# A helical minibinder against an SRPBCC family protein

The binder covers a largely nonpolar surface on an SRPBCC family protein from Levilactobacillus brevis, formed by a helical stretch and neighboring loops.

Target sequence: MTDQKLFINTVLIPADATRVHATLTNPQNLLKWVPEITAVDPETNVFVITRTRAAINQHEVLTVTSNATTVTYTSREGRLPYQLVFTIVGQASQTLLQETLFVPRNTGLPLTLLSPIAKHALKQNLEMLAILLRRPAMPD

Starting binder, 67 residues: DDISPEDARELIRELIAARRRWKRTDPGSDSPETRQYRRDFRRAFKALVKAAGDNEEDYAEELAADN

In silico complex, binder last:
């Protein structure tokens, strides 16, 4: 059996799909829109993520993979390994961004209780991303 | 699955931190989204406190700190 899908969030971002894709493929940008992340340290082929002390995954190792329409974060070595799949759909000068969270089965965590809270928290992060990208790109 | 009391307490701390963040960005106290968040929080909090073997009153000061 593969991972289970916990939830899907969506957000409409006032930026084109290329800019959204570029922002997501660089995990250093997580510091700009994910408030609970306090450090992103690049290693050879991964990123070491540090979160606030209250977070279930205070430390984790993130791998980023992508294709033209998706960016996938794969997290290992934290208490809750996960995959976060971003699906990017351009709509004129805007982007519809879907975020899908997958977790392993049998984590030992009460995921039915935690899933709605995590869904709300990740949706708030997406709203921060939309705010970040509402601002113009670096001027020429 | 059975969760240890220590794991439950760790999750309670995370739950309270998430609530504090939600309150800072709250879309409104009477919206359908706010009412749903309150229900989701209450359900998770009660179950985790029970799993920890604690009482809800043990967390009253932490919950009140955001007011």
């Amino acid at each position: 059996m593969t991972d289970q899908k916990l939830f899907i969030n969506t957000v409409l971002i006032p930026a084109d799909a290329t800019r959204v894709h570029a922002t997501l493929t660089n995990p250093q940008n997580l510091l700009k829109w994910v408030p609970e992340i306090t450090a992103v340290d690049p290693e050879t082929n991964v990123f070491v993520i540090t979160r606030t002390r209250a977070a279930i995954n205070q430390h984790e190792v993130l791998t980023v993979t992508s294709n033209a329409t998706t960016v996938t974060y794969t997290s290992r070595e934290g208490r809750l390994p996960y995959q976060l799949v971003f699906t990017i759909v351009g709509q004129a000068s805007q982007t519809l961004l879907q975020e899908t969270l997958f977790v392993p089965r049998n984590t030992g965590l009460p995921l039915t209780l935690l899933s709605p809270i995590a869904k709300h928290a990740l949706k708030q992060n997406l709203e921060m991303l939309a705010i970040l990208l509402r601002r113009p790109a670096m001027p020429d | 699955d059975d969760i240890s009391p220590e794991d439950a307490r760790e999750l309670i701390r995370e739950l309270i931190a998430a609530r504090r963040r939600w309150k800072r960005t709250d879309p409104g106290s009477d919206s359908p989204e706010t009412r749903q968040y309150r229900r989701d929080f209450r359900r998770a909090f009660k179950a985790l406190v029970k799993a920890a073997g604690d009482n809800e009153e043990d967390y009253a000061e932490e919950l009140a700190a955001d007011n």

The target's helical stretch runs from hydrophobic Leu113, Leu114 and Ile117 to polar His120, Gln124 and Asn125, with Pro35, Ala55, Ile56 and Pro110 in loops nearby. The binder's first helix reaches both features, while its second lies against the helical stretch. All structures, gains, losses and neutral effects described here are computational estimates, not measurements.

## 1. D1N

D1N is evaluated for its effect on binding, and the predicted call is strongly unfavorable. Asp1, at the binder's N-terminus, has no stable partner on the target, yet the variant cannot be placed reliably. The contacts do not explain this.

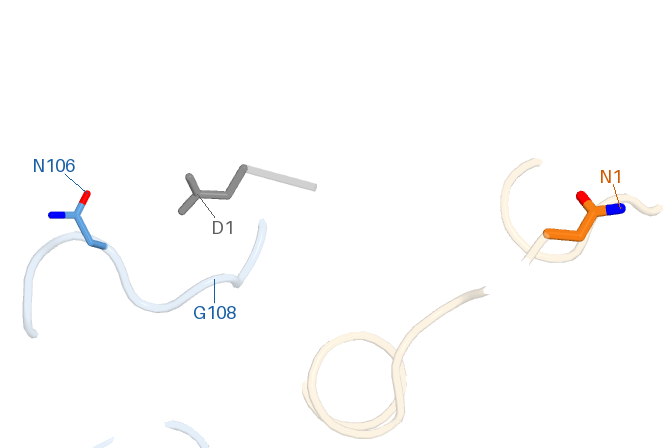
D1N laid onto the earlier pose near target Asn106 and Gly108, with the old side chain gray, the new one orange and target residues blue. Here and below, any dashes link polar atoms that lie close in one sampled model; the text follows the consensus of the predictions, so the two can differ.

## 2. R21L+W22S

Relative to the best design so far, R21L+W22S seems to leave modeled complex formation unaffected. In the first helix, Leu21 keeps arginine's packing against target Pro35 but loses the Glu36 salt bridge and Asn125 hydrogen bond. Ser22 hydrogen-bonds to target His120 and Gln124, where tryptophan only grazes Gln124. These changes may cancel, and neither is kept.

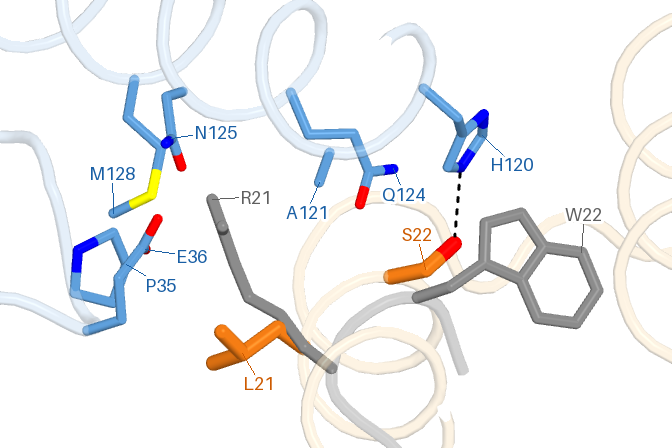
R21L+W22S with target Pro35, Glu36, His120, Gln124 and Asn125.

## 3. E33M

Next to the best design so far, the E33M variant is predicted to bind far worse. Glu33, in the second helix, makes no lasting target contact, so no lost interaction accounts for the variant's uncertain placement.

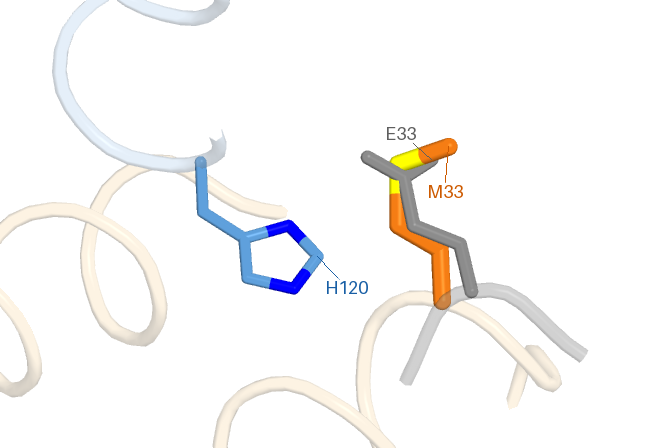
E33M laid onto the earlier pose near target His120.

## 4. Y37S+A44W

What is modeled here is Y37S+A44W, and it appears to impair binding severely. In the second helix, Tyr37 rests against target Ile117 and His120, and Ala44 against Leu113. The variant has no dependable binding arrangement. Removing one ring could leave a gap, while adding another could crowd the interface.

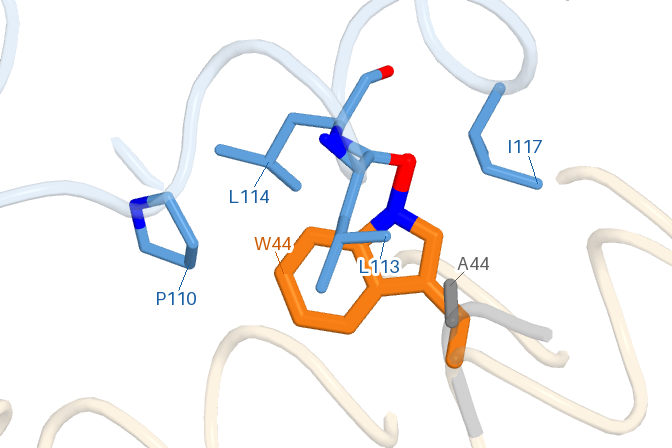
A44W with target Pro110, Leu113, Leu114 and Ile117.

## 5. Y37N

Y37N is worth a look, because it sharply impairs predicted binding. Replacing the binder's tyrosine alone is enough to leave the complex ill-defined. Small, polar asparagine probably cannot cover target Ile117 and His120 as an aromatic ring does.

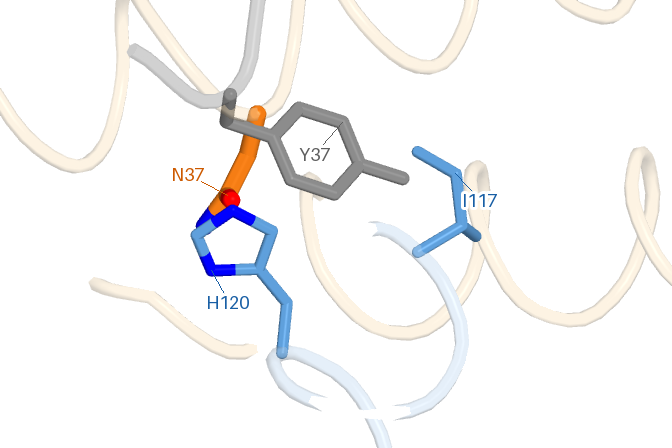
Y37N laid onto the earlier pose beside target Ile117 and His120.

## 6. T25Y+Y37I

With T25Y+Y37I, the binder is expected to bind much less tightly. The pair replaces Thr25, a first-helix hydrogen-bond partner of target Gln124, along with the Tyr37 ring, and no reliable complex emerges. Branched isoleucine may be a poor substitute for a flat ring, although T25Y could also be responsible.

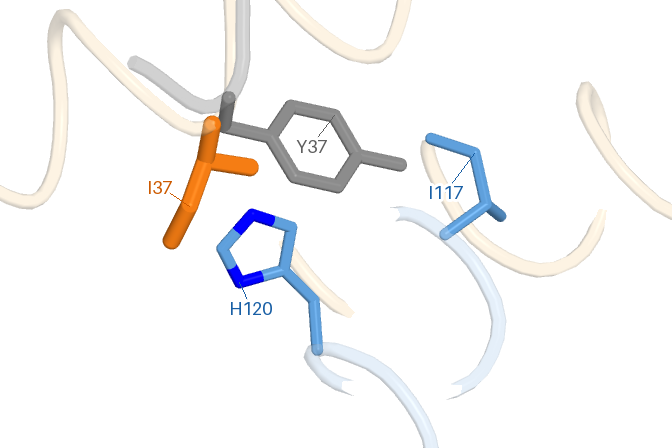
Y37I with target Ile117 and His120.

## 7. A44Y

A44Y is assessed for its effect on binding, and the computed call is strongly unfavorable. The binder's Ala44 methyl sits against target Leu113, whereas the tyrosine variant finds no convincing fit. Together with step 4, this suggests that a large, rigid ring is hard to accommodate here.

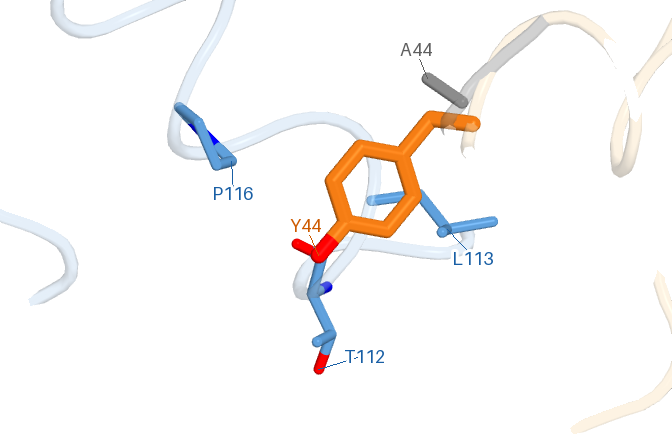
A44Y laid onto the earlier pose near target Thr112, Leu113 and Pro116.

## 8. I3V+E14K+R21T+D40T

Relative to the best design so far, I3V+E14K+R21T+D40T seems to strongly disfavor modeled complex formation. Each original residue meets the target: Ile3 at Pro110, Glu14 at Ala55 and Ile56, Arg21 at Pro35, Glu36 and Asn125, and Asp40 at Pro116 and His120. The variant's position is unresolved, and no single mutation can be blamed.

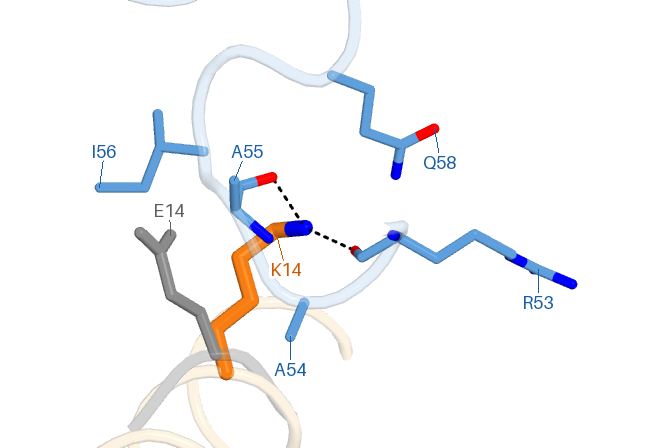
E14K with target Arg53, Ala54, Ala55, Ile56 and Gln58.

## 9. A18Y+R43L

Next to the best design so far, the A18Y+R43L variant is predicted to bind about equally well. In the first helix, Ala18 only brushes target Ile117, while Tyr18 lies against His120 and Ala121 and hydrogen-bonds to the histidine. Binder Trp22 also gains packing with His120. Perhaps offsetting this, Leu43 loses most of arginine's contact with target Leu113, and binder Thr25 loses its bond to Gln124. The pair is set aside.

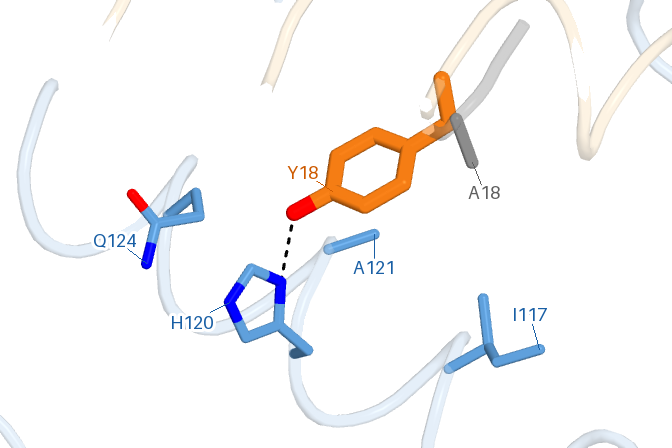
A18Y with target Ile117, His120, Ala121 and Gln124.

## 10. R43M

The mutation modeled here is R43M, and it appears to impair binding greatly. Arg43, in the second helix, leans on target Leu113, and the methionine variant has no trustworthy placement. Since leucine is tolerated alongside A18Y, lost packing hardly explains the result. The starting design remains the best so far.

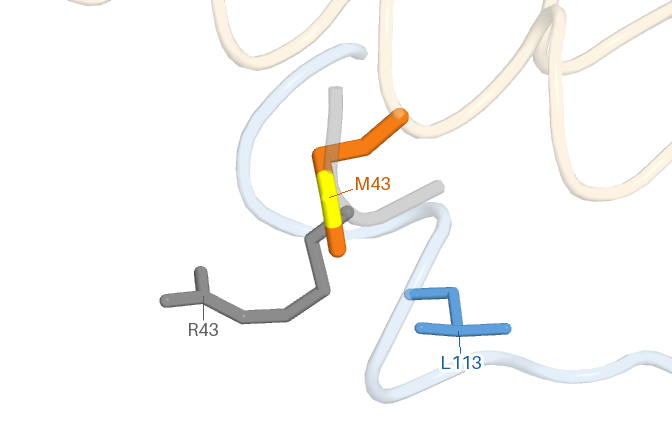
R43M laid onto the earlier pose beside target Leu113.

## 11. E10D+Y37F

E10D+Y37F is worth a look, because it improves predicted binding. Phe37 retains tyrosine's contacts with target Ile117 and His120, suggesting that the hydroxyl is dispensable. In the first helix, Asp10 skims target Ala54 and Ile56, where Glu10 has no steady partner.

Elsewhere, binder Ile3, Asp7 and Trp22 gain packing with target Leu109, Arg79 and His120, respectively, while Arg21 loses its salt bridge to Glu36. The mutations' contributions cannot be separated, and both are carried forward.

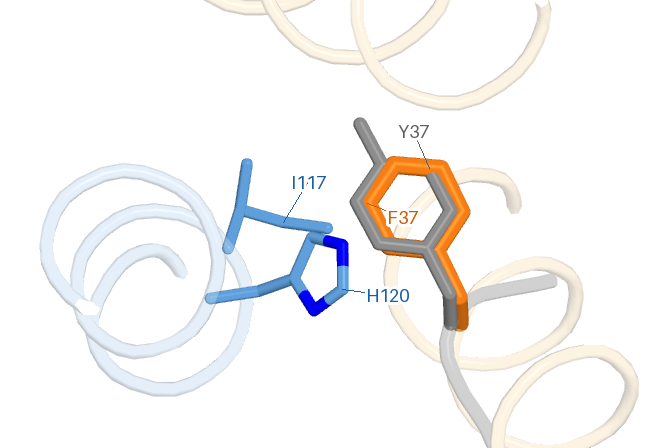
Y37F with target Ile117 and His120.

## 12. E14V

With E14V, the binder is expected to bind more tightly. Glu14, in the first helix, touches target Ala55 and hydrogen-bonds to the Ile56 backbone. Valine gives up that bond but nestles against both residues, and probably suits this nonpolar loop better than a carboxylate that must shed water.

Binder Leu11 and Trp22 gain contacts with target Leu109 and Gln124, respectively, and the Arg21 salt bridge returns. Binder Ile3 releases Leu109, and Asp7 releases Arg79. E14V is kept.

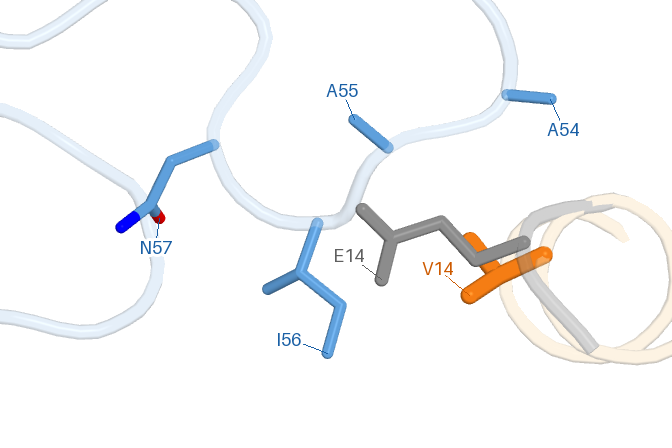
E14V with target Ala54, Ala55, Ile56 and Asn57.

## 13. D1S

D1S is evaluated for its effect on binding, and the predicted call is neutral. Unlike aspartate, the binder's terminal serine brushes target Gly108, Leu109 and Pro110, apparently too lightly to matter. This variant is not adopted.

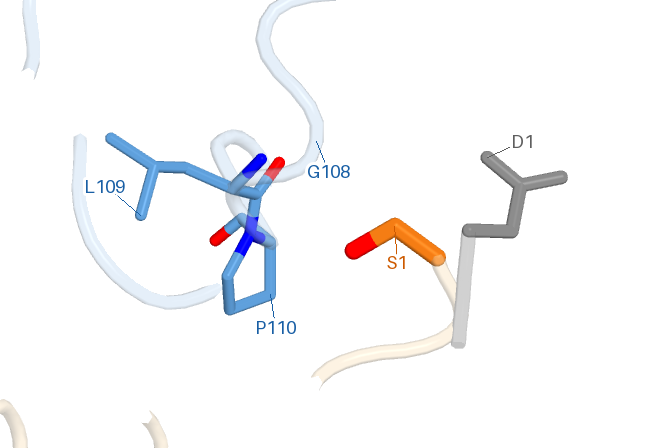
D1S with target Gly108, Leu109 and Pro110.

## 14. D1S+D7E+T25E+D26N

Relative to the best design so far, D1S+D7E+T25E+D26N seems to favor modeled complex formation. None of the replaced aspartates holds a steady target contact. Now Ser1 rests on target Pro110, and Glu7 in the first helix forms a salt bridge with target Arg79, plausibly through its longer reach. Glu25 preserves threonine's hydrogen bond to target Gln124, which the loop residue Asn26 just touches. Binder Val14 also reaches Ala54.

All four are carried forward. D1S alone is neutral, so the gain presumably needs at least one of the others.

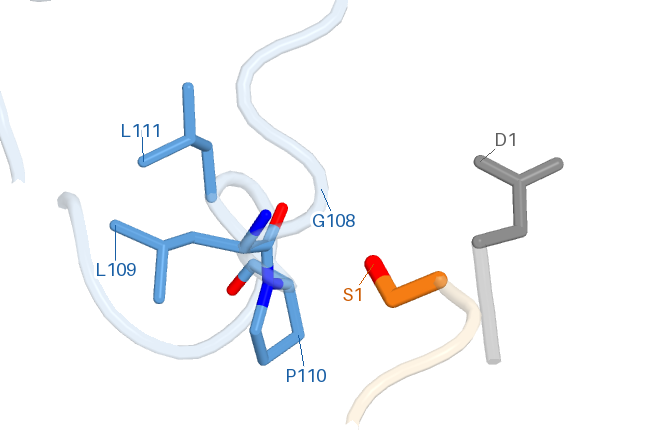
D1S with target Gly108, Leu109, Pro110 and Leu111.

## 15. E7D+L48F

Next to the best design so far, the E7D+L48F variant is predicted to bind about equally well. In the second helix, Phe48 turns leucine's glancing contacts into packing against target Pro110, Leu113 and Leu114. However, the shorter Asp7 loses the Arg79 salt bridge, and binder Ser1, Leu11 and Val14 part from target Pro110, Ile56 and Ala54, respectively. The effects may balance, and the pair is dropped.

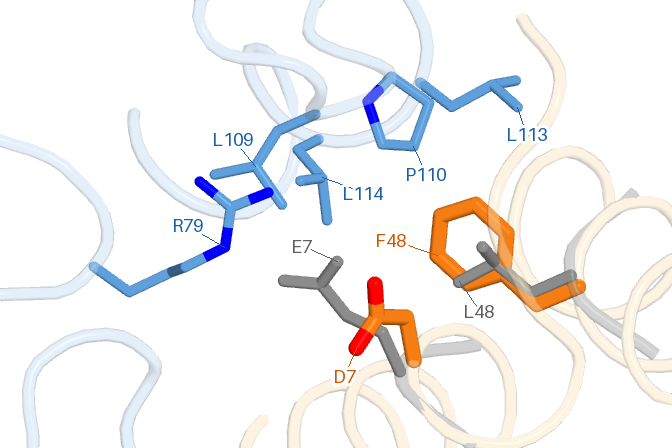
E7D+L48F with target Arg79, Leu109, Pro110, Leu113 and Leu114.

## 16. S1N+A44M

What is modeled in this case is S1N+A44M, and it appears to impair binding. Asn1 keeps serine's contact with target Pro110, and Met44 extends beyond Leu113 to Leu114 and Ile117. Binder Phe37 gains packing with Ile117, while Leu11 loses Leu109. These contacts do not readily explain the decline, though asparagine is also unfavorable in step 1. Neither mutation is kept.

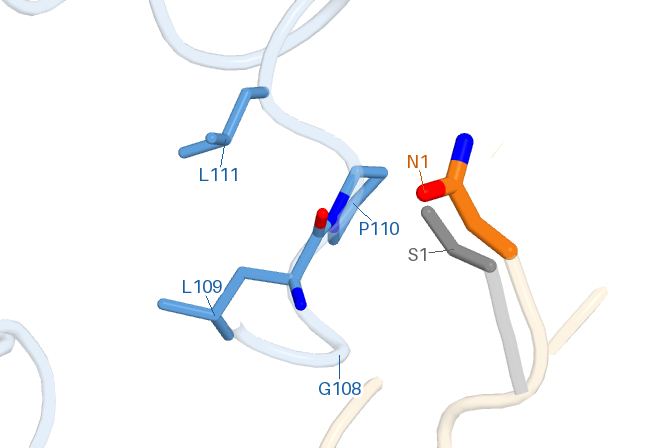
S1N with target Gly108, Leu109, Pro110 and Leu111.

## 17. D40L

D40L is worth a look, because it impairs predicted binding. Leucine preserves the second helix's contact with target Pro116 but cannot make aspartate's hydrogen bond to His120. That loss likely outweighs the packing binder Phe37 gains with Ile117, and Asp40 stays.

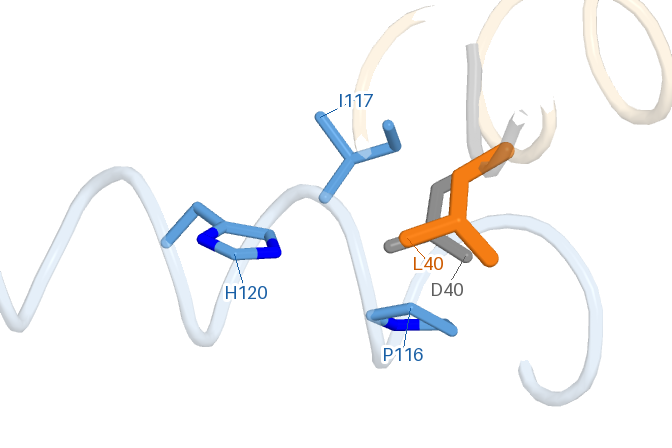
D40L with target Pro116, Ile117 and His120.

## 18. A44L

With A44L, the binder is expected to bind about as tightly. Leucine adds target Leu114 and Ile117 to alanine's Leu113 contact, and binder Ile3 and Phe37 gain Leu109 and Ile117, respectively. Meanwhile, binder Leu11 loses Pro110 and Leu114, and Val14 loses Ile56. The extra bulk seems merely to redistribute packing, and Ala44 stays.

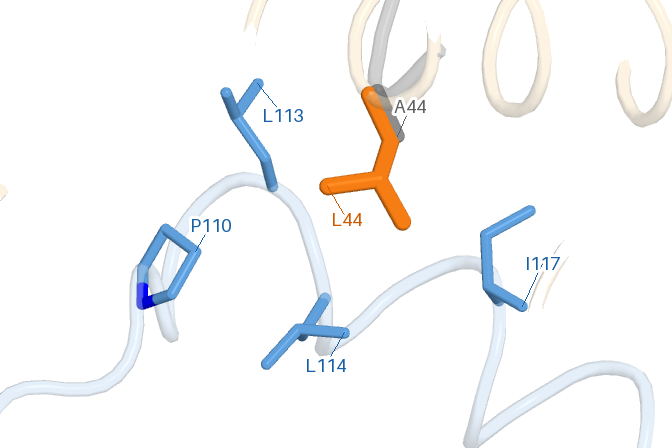
A44L with target Pro110, Leu113, Leu114 and Ile117.

## What the target wants from a binder

The best design overall comes from step 14. It carries D1S+D7E+E10D+E14V+T25E+D26N+Y37F and is predicted to bind far better than the start.

Final sequence: SDISPEEARDLIRVLIAARRRWKRENPGSDSPETRQFRRDFRRAFKALVKAAGDNEEDYAEELAADN

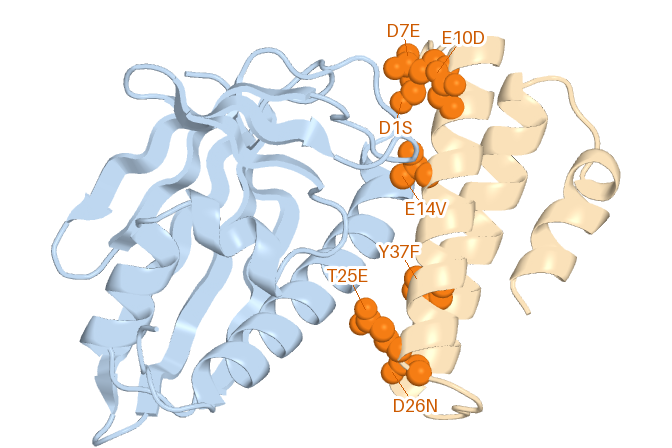
The final complex, with the target pale blue, the binder pale orange and side chains that differ from the start as orange spheres.

The predictions favor a nonpolar center. Binder Ile3, Leu11 and Leu15 cover the target around Pro110, Leu114 and Ile117, while Arg43, Ala44 and Ala47 surround Leu113. Position 14 favors compact, hydrophobic valine against target Ala54 to Ile56, the only gain isolated to one mutation. Position 37 favors an aromatic ring beside target His120.

Around that center, the favored design pairs binder Asp40 with target His120, Glu7 with Arg79, Glu25 with Gln124 and Arg21 with Asn125, while Trp22 lies against His120 and Gln124. Of these, only Asp40 is supported by a single mutation.

The predictions argue against small polar residues at binder position 37, large rings at 44 and leucine at 40. They also disfavor Asn1, Met33 and Met43, for reasons the contacts leave open. Added packing at 18, 44 or 48 brings no net predicted gain in these variants, each of which gives up contacts elsewhere.